User: The target is a YtkA-like domain-containing protein, and the binder is a nanobody. Residue numbers simply count along each chain.
Target sequence: MNGQVRWFMPFIILTLLIVGCSEQKQSQSGEMPEMIRVKLMVPDKVSIKKNVALQIQLTQGGQPVNDADHVQFQIWNEQDEPEAPSLEQGMMSSEELEAKGAITAKSAGEGLYEASYTFEQSGVYIVQVHVTAGAMHTMPRTKVTVEE
Starting nanobody, the first parent: EVQLVESGGGLVQPGGSLRLSCAASGFTVSTYVMAWFRQAPGKEREGVSGINQREGSTYYADSVKGRFTISSDNAKNTVYLQMNSLRPEDTAVYYCARIKIRIFPDGGAYMIGYWGKGTLVTVSS

A model of the two together, with the target as the first chain:
Amino acid sequence: MNGQVRWFMPFIILTLLIVGCSEQKQSQSGEMPEMIRVKLMVPDKVSIKKNVALQIQLTQGGQPVNDADHVQFQIWNEQDEPEAPSLEQGMMSSEELEAKGAITAKSAGEGLYEASYTFEQSGVYIVQVHVTAGAMHTMPRTKVTVEE
Amino acid sequence: EVQLVESGGGLVQPGGSLRLSCAASGFTVSTYVMAWFRQAPGKEREGVSGINQREGSTYYADSVKGRFTISSDNAKNTVYLQMNSLRPEDTAVYYCARIKIRIFPDGGAYMIGYWGKGTLVTVSS
């Protein structure tokens, strides 16, 4: 008989936590935003001093995204690789990114965005795109080997 | 259910100070990245400052470093932006934001924000 009184309190507390956990939808809704999907279409290997196309394809829920606010490419030699993407990089405006050398892409329709670039020195480079659309900022990256 | 209410904006002369407040409800500020953004007329919204209490890190835009300080009062579920040595170019609507960040295996990142309605700061002589 004595053990029952102690067990009622835990069960009631658990029930109240379930009711009070309306915020717990974070495990569902917070983790399933309609993410913008970025397909990087950047060559794995390029020649030095040749003009190359840097392209991405944007989709959201399977539909093209033609109205991204900004699409910019940030490019650096991996020897100079900055710290991992941080709050700082995601909070920069398009003007701040351009001031730091980012290249603005243009919409080509059907979710395609493109820019031109010429690598002036050989090496391995990181190409990171910054896609800003409404409340979202996504920064996927890839490597490009630049050969003589 | 989730709400961010900014306050403390107003008209101030150059060199003055203001403290903005962001009262949050529906979530706990200490478990998210909290940030301030601003938007001047005719300009894009830009990041001003951010705080990640779980990592113990802060961010400041170069234009505000040394003049602005972000902080939180977790007991009040409130984030602050102390703005000192204000300049006319600081004139903007200031927005509080709750930020979710996901780091990709390749080192890239994904950010999604939820913004409040904003509070107007005007710096004019």
Everything said here about structure or binding is inferred by computer, not observed in an experiment. Is binding impaired by Y32F, Y59L and Y110P, made together?

Model: Yes, it is predicted to be badly impaired, so the parent stays. In the parent, Y59 in CDR2 packs against the target's E88 and M91, and Y110 in CDR3 against its M35, M136 and T138. Y32 in CDR1 has no steady contact. With all three changes the model finds no settled pose, so there are no new contacts to compare. Proline is a rigid residue that may disturb the CDR3 loop, but the trio can't be untangled.

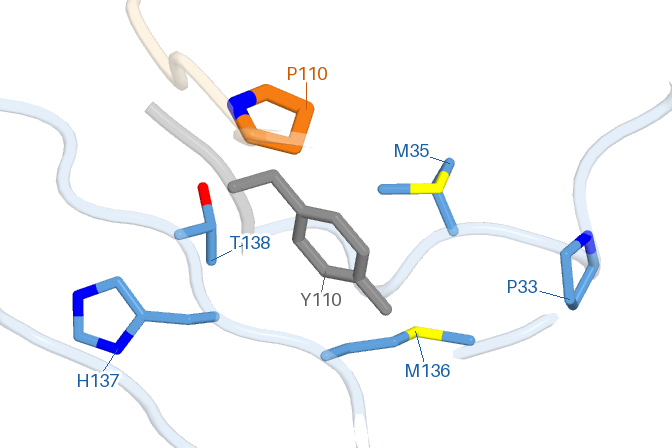
Y110P near the target's P33, M35, M136, H137 and T138, with the old side chain in gray, the new one in orange and the target in blue. The close-ups each come from a single predicted structure, whose polar contacts are dashed; a bond that most other predictions lack is treated as absent in the text.

User: Does G108S with G113T make this binder stickier to the target?

Model: Yes, stickier, by prediction, and this candidate becomes the parent. Both positions are in CDR3. G108 only brushes the target's Q128, M139 and R141, while S108 hydrogen-bonds through its side chain to the backbone of R141. T113 keeps the backbone pairing that G113 had with the target's A135. The pose shifts: the binder's F104, D106 and Y110 lose some packing, and A109 gains a backbone hydrogen bond to the target's T138. Serine's added polar group may help, though the two changes aren't separated.

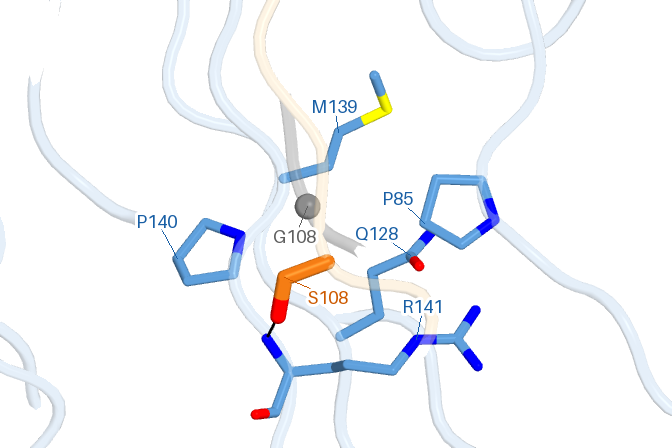
G108S beside the target's P85, Q128, M139, P140 and R141.

User: Can you tell me whether binding gets worse or better with M111K?

Model: Worse, most likely, so the parent is kept. M111, in CDR3, packs on the target's G90 and M139 and pairs with H137 through the backbone. K111 keeps that pairing, packs on H137 and hydrogen-bonds to the backbone of G90, but M139 drops out. Elsewhere, the binder's V33 loses L87 and its G47 loses the backbone pairing with M91. A likely reason is that a charged lysine is a poor stand-in for a greasy methionine here.

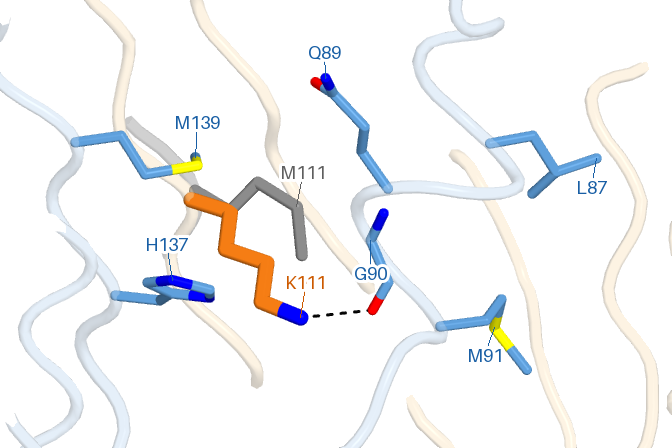
M111K with the target's L87, Q89, G90, M91, H137 and M139.

User: What verdict would you give S108V for binding the target?

Model: Unfavourable; predicted binding goes down, and the parent stays. S108's side chain holds the backbone of the target's R141. V108 pairs with M139 through the backbone instead, and valine's side chain cannot hydrogen-bond at all, which may be the cost. The pose also shifts: the binder's G47 loses its backbone pairing with M91, and E44 loses some of its hold on S93 and S94.

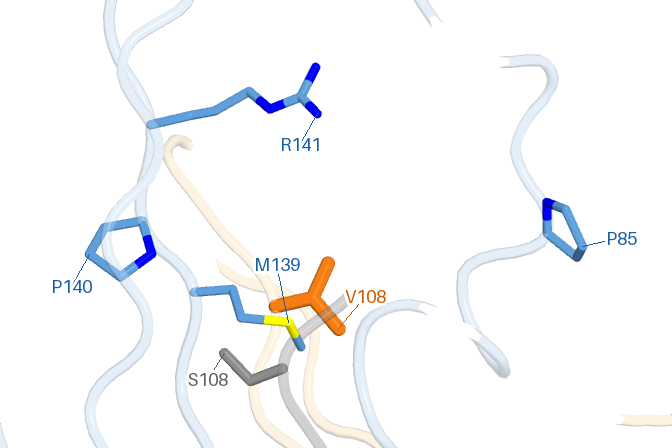
S108V near the target's P85, M139, P140 and R141.

User: In the computational model, does S108F with M111S tighten or loosen the complex?

Model: It loosens the complex, so the parent stays. F108 packs broadly, on the target's P85, S86, L87 and M139, but the serine's hydrogen bond to the backbone of R141 is gone. S111 only grazes M32, A135 and M136, having lost both the packing and the backbone pairing of M111. The new aromatic contacts apparently don't repay those losses, though the model doesn't say which change costs more.

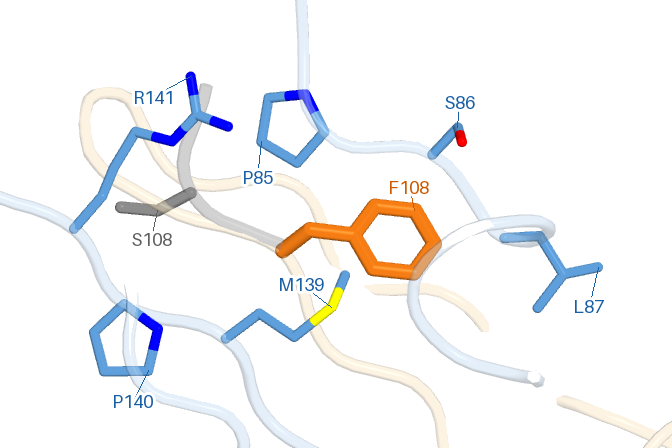
S108F with the target's P85, S86, L87, M139, P140 and R141.

User: Is binding impaired by V33A, Y59N and Y110T together?

Model: Not at all; it is predicted to be enhanced, and this candidate becomes the parent. In CDR1, A33 still packs on the target's L87. In CDR2, N59 keeps E88 but gives up M91. In CDR3, T110 sits only loosely by M35, H137 and T138, where Y110 packed on T138. The binder's I99 now reaches L87. Smaller side chains may let the neighbours settle closer, but the listed contacts hardly explain the gain, and no single change can claim it.

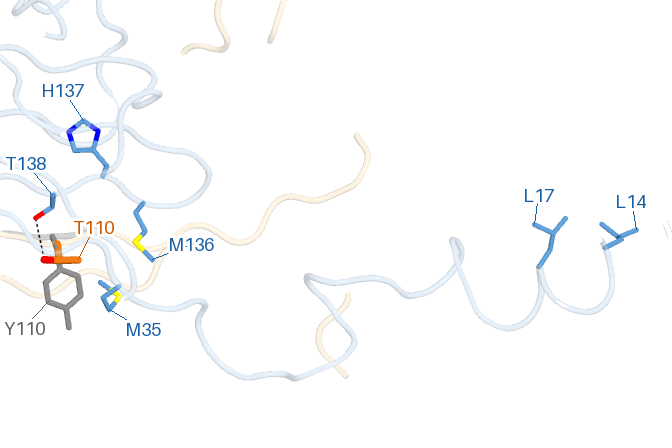
Y110T near the target's L14, L17, M35, M136, H137 and T138.

User: Does A109F with M111S make this binder stickier to the target?

Model: No, less sticky, by prediction; the parent is kept. A109, in CDR3, uses its backbone to bond with the target's T138 and M139. F109 keeps both bonds and adds packing on P85, S86, G90, H137 and M139. S111 keeps the backbone pairing with H137 but loses the methionine's packing on G90. The pose shifts too. Serine's small, polar side chain may be a poor substitute at 111, but the bulky phenylalanine could equally be at fault.

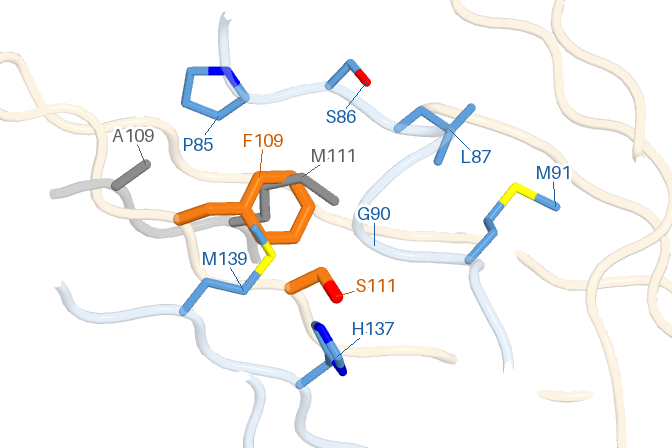
A109F and M111S with the target's P85, S86, L87, G90, M91, H137 and M139.

User: Would binding get worse or better with G50S, A109L and T110S?

Model: Worse, most likely, so the parent stays. S50, in CDR2, now packs on the target's L87 and M91, which G50 only grazed. L109 adds packing on P85, S86 and M139 while keeping its backbone bonds, and S110 packs on T138. Against that, the binder's A33 loses L87 and N59 loses E88. Putting a side chain where glycine had none may crowd those neighbours, but three changes came at once.

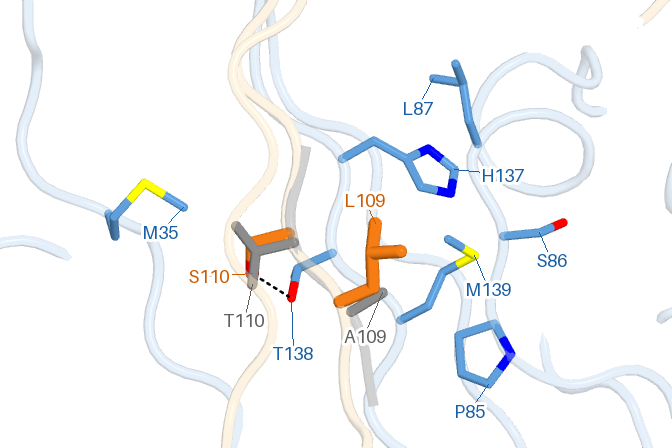
A109L and T110S beside the target's M35, P85, S86, L87, H137, T138 and M139.

User: What verdict would you give G50D with T110S?

Model: Unfavourable; binding is expected to go down, and the parent remains. D50 packs on the target's L87 and M91, while S110 still only skims H137 and T138. Once more, the binder's A33 lets go of L87 and N59 of E88, while I99 picks up M91. The bulk added at 50 may again be displacing its neighbours, though S110 is present here too.

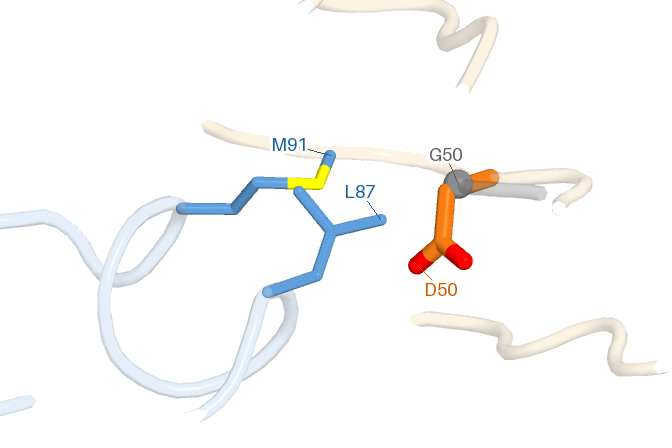
G50D facing the target's L87 and M91.

User: In the model, does N59R tighten or loosen the complex?

Model: It loosens the complex, and by a large margin, so the parent stays. R59 looks attractive on paper: it packs on the target's E88 and M91 and forms a salt bridge with E96, as opposite charges can. But the pose shifts, and the binder's framework residue E44 loses its packing on S93 and S94 and its hydrogen bond to the backbone of E95. The larger, charged side chain may force that shift, though these contacts alone don't fully account for so big a drop.

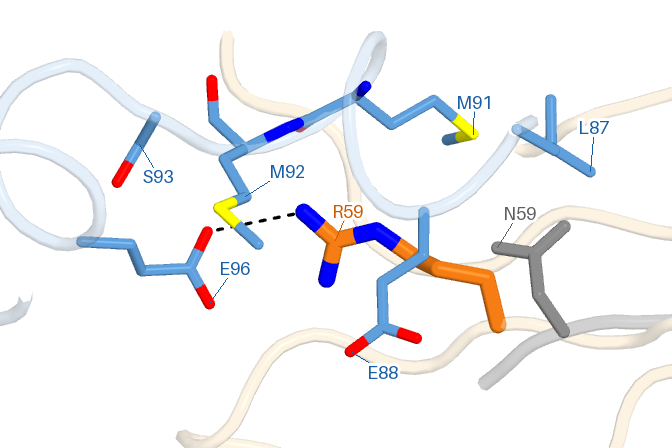
N59R with the target's L87, E88, M91, M92, S93 and E96.

User: Is binding impaired by I99T, D106Y and G107R together?

Model: Yes, severely, by prediction, and the parent is unchanged. All three are in CDR3. In the parent, I99 packs on the target's L87, D106 lies loosely near R141, and G107 makes a backbone hydrogen bond to R141. The model gives the triple change no settled pose, so its contacts can't be read. One plausible problem is R107 bringing positive charge towards the target's positive R141, but nothing here isolates it.

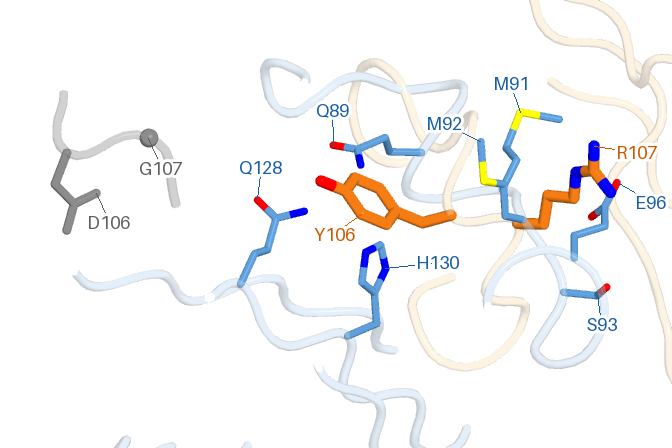
G107R and D106Y laid onto the earlier design's pose, with the target's Q89, M91, M92, S93, E96, Q128 and H130.

User: Does G107D make this binder stickier to the target?

Model: No, about equally sticky, by prediction, so it isn't carried forward. The backbone hydrogen bond from G107 to the target's R141 disappears, and D107 packs on P85 and R141 instead. Aspartate's negative charge suits a positive arginine, which may offset the lost bond.

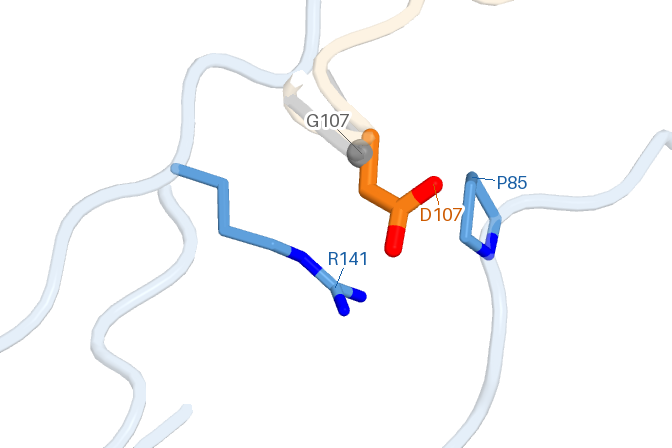
G107D between the target's P85 and R141.

User: Can you tell me whether binding gets worse or better with I103Y?

Model: Better, most likely, and Y103 joins the parent. I103, in CDR3, only touches the target's P85 lightly; Y103 lies loosely near P85, S86 and L87. The firmer gains are next door, where the binder's A109 packs on P85, T110 on T138 and M111 on M139. The larger aromatic ring may help hold the loop against the target. This change was made alone, so the predicted gain belongs to it.

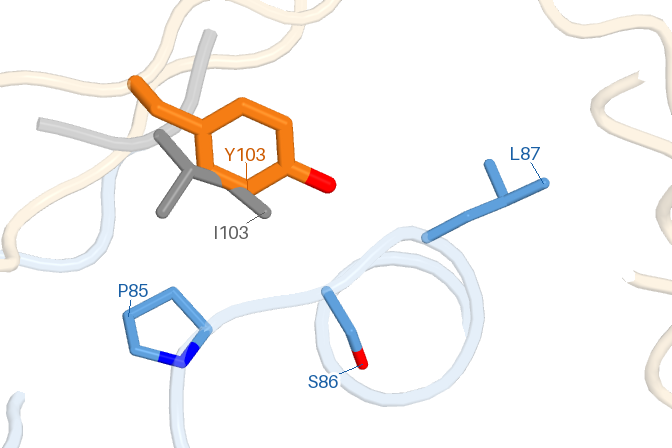
I103Y near the target's P85, S86 and L87.

User: What verdict would you give P105E with A109M?

Model: Neutral; predicted binding is flat, and the parent stays. Position 105, in CDR3, has no steady target contact before or after. M109 keeps the backbone bonds to the target's T138 and M139 and extends its packing from P85 to S86 and M139. Meanwhile the binder's M111 loses M139, so one greasy contact may simply replace another.

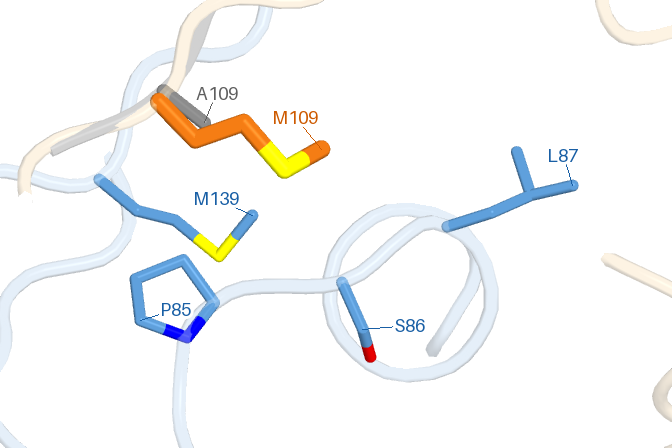
A109M with the target's P85, S86, L87 and M139.

User: In the model, does A35G tighten or loosen the complex?

Model: Neither; the modelled complex is about as strong, and the parent is kept. A35, in CDR1, packs on the target's M91, whereas G35, with no side chain, only grazes it. The binder's I99 moves onto M91, which may compensate, even though E44 loses its hydrogen bond to the backbone of E95 and M111 loses M139.

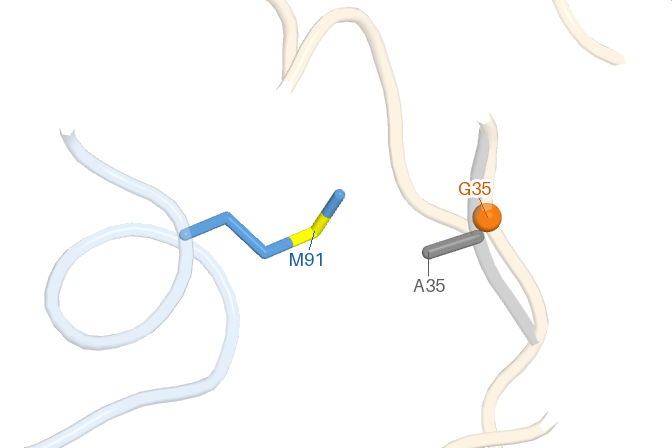
A35G facing the target's M91.

User: Is binding impaired by G50I?

Model: Yes, impaired, by prediction, so G50 stays in the parent. I50 packs on the target's L87 and M91, and the binder's I99 and M111 also reach M91. Yet N59 loses E88 and M111 gives up M139. Greasy contact is gained, so the likelier trouble is bulk at a spot where glycine fits.

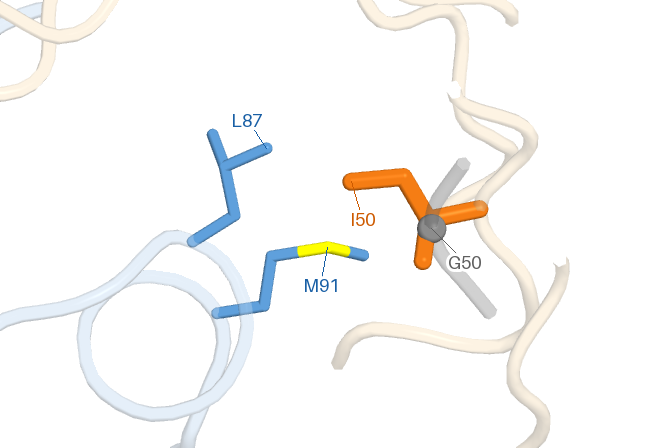
G50I with the target's L87 and M91.

User: Does P105E alone make this binder stickier to the target?

Model: No, about equally sticky, by prediction, and the parent doesn't change. Neither P105 nor E105 has a steady target contact, which fits the flat result. Small differences appear elsewhere: the binder's I112 packs on M136, and E44 no longer sits close to the like-charged E95.

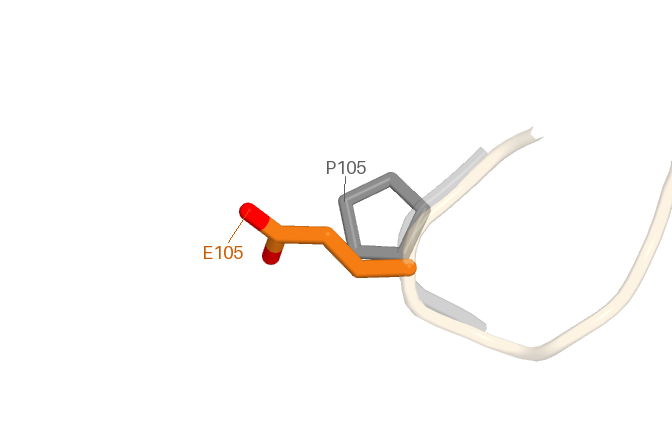
P105E, with the old binder laid onto the new pose and no target residue near enough to draw.

User: Would K100T, P105E and A109M together make binding worse or better?

Model: Most likely neither, so the parent stands. K100 and P105, both in CDR3, have no steady target contact, and neither do T100 and E105. M109 again adds S86 and M139 to its packing on P85 and keeps its backbone bonds, while the binder's M111 again loses M139. Changing side chains that don't touch the target would be expected to matter little.

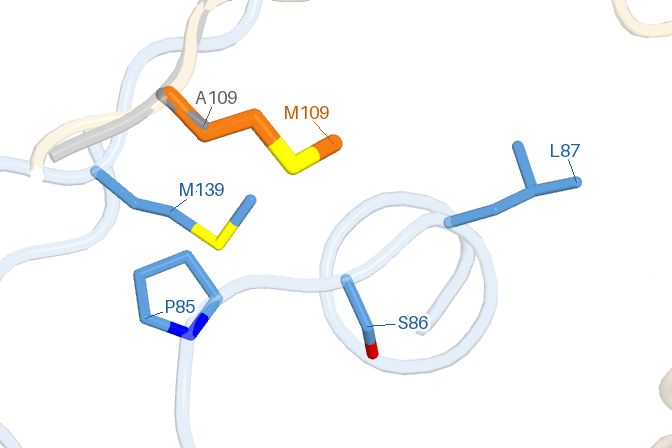
A109M beside the target's P85, S86, L87 and M139.

User: Which design is best overall, then?

Model: The parent carrying V33A, Y59N, I103Y, G108S, Y110T and G113T, predicted to bind far better than the starting nanobody.
Best design: EVQLVESGGGLVQPGGSLRLSCAASGFTVSTYAMAWFRQAPGKEREGVSGINQREGSTNYADSVKGRFTISSDNAKNTVYLQMNSLRPEDTAVYYCARIKIRYFPDGSATMITYWGKGTLVTVSS

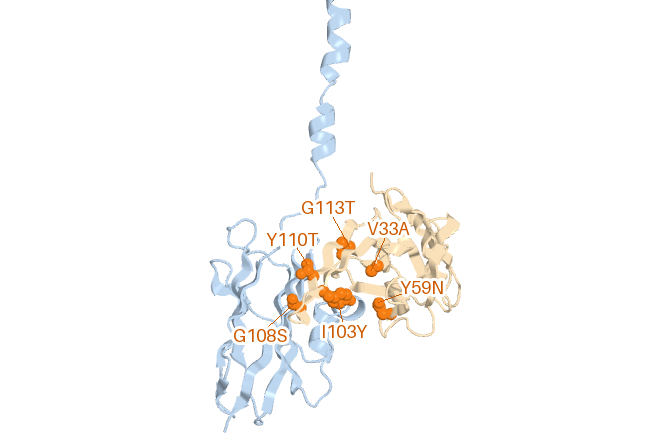
The whole final complex, target in pale blue and binder in pale orange, with side chains that differ from the start as orange spheres.

User: So what does this target want from a binder?

Model: The predictions favor a snug, mostly greasy contact with the target's L87 and M91, framed by backbone bonds. Small or greasy residues serve there: A33, I99 and I101 on L87, A35 and F37 on M91. Position 35 tolerates glycine. Keep glycine at 50, since serine, aspartate and isoleucine all came out worse, though only isoleucine was tried alone.

In CDR3, keep M111, which packs on L87, G90 and M139. Lysine was worse there, and serine appeared only in losing pairs. Position 109 mainly needs its backbone bonds to T138 and M139. Alanine suffices and methionine looks neutral, while leucine and phenylalanine appeared only in weaker combinations. Tyrosine at 103 is favored on its own evidence. Serine at 108 looks better than valine, and phenylalanine fared poorly there alongside M111S. Threonine at 110 and 113 came in with winning groups, so its own share is unknown.

Near the acidic E88, E95 and E96, charge matching alone is a poor guide: R59 gained a salt bridge yet lost heavily, while N59 belongs to the best design. Preserve E44's hydrogen bonds to H70 and S94 too, despite the nearby like charge of E95. Finally, don't expect much from positions 100 and 105, which don't touch the target.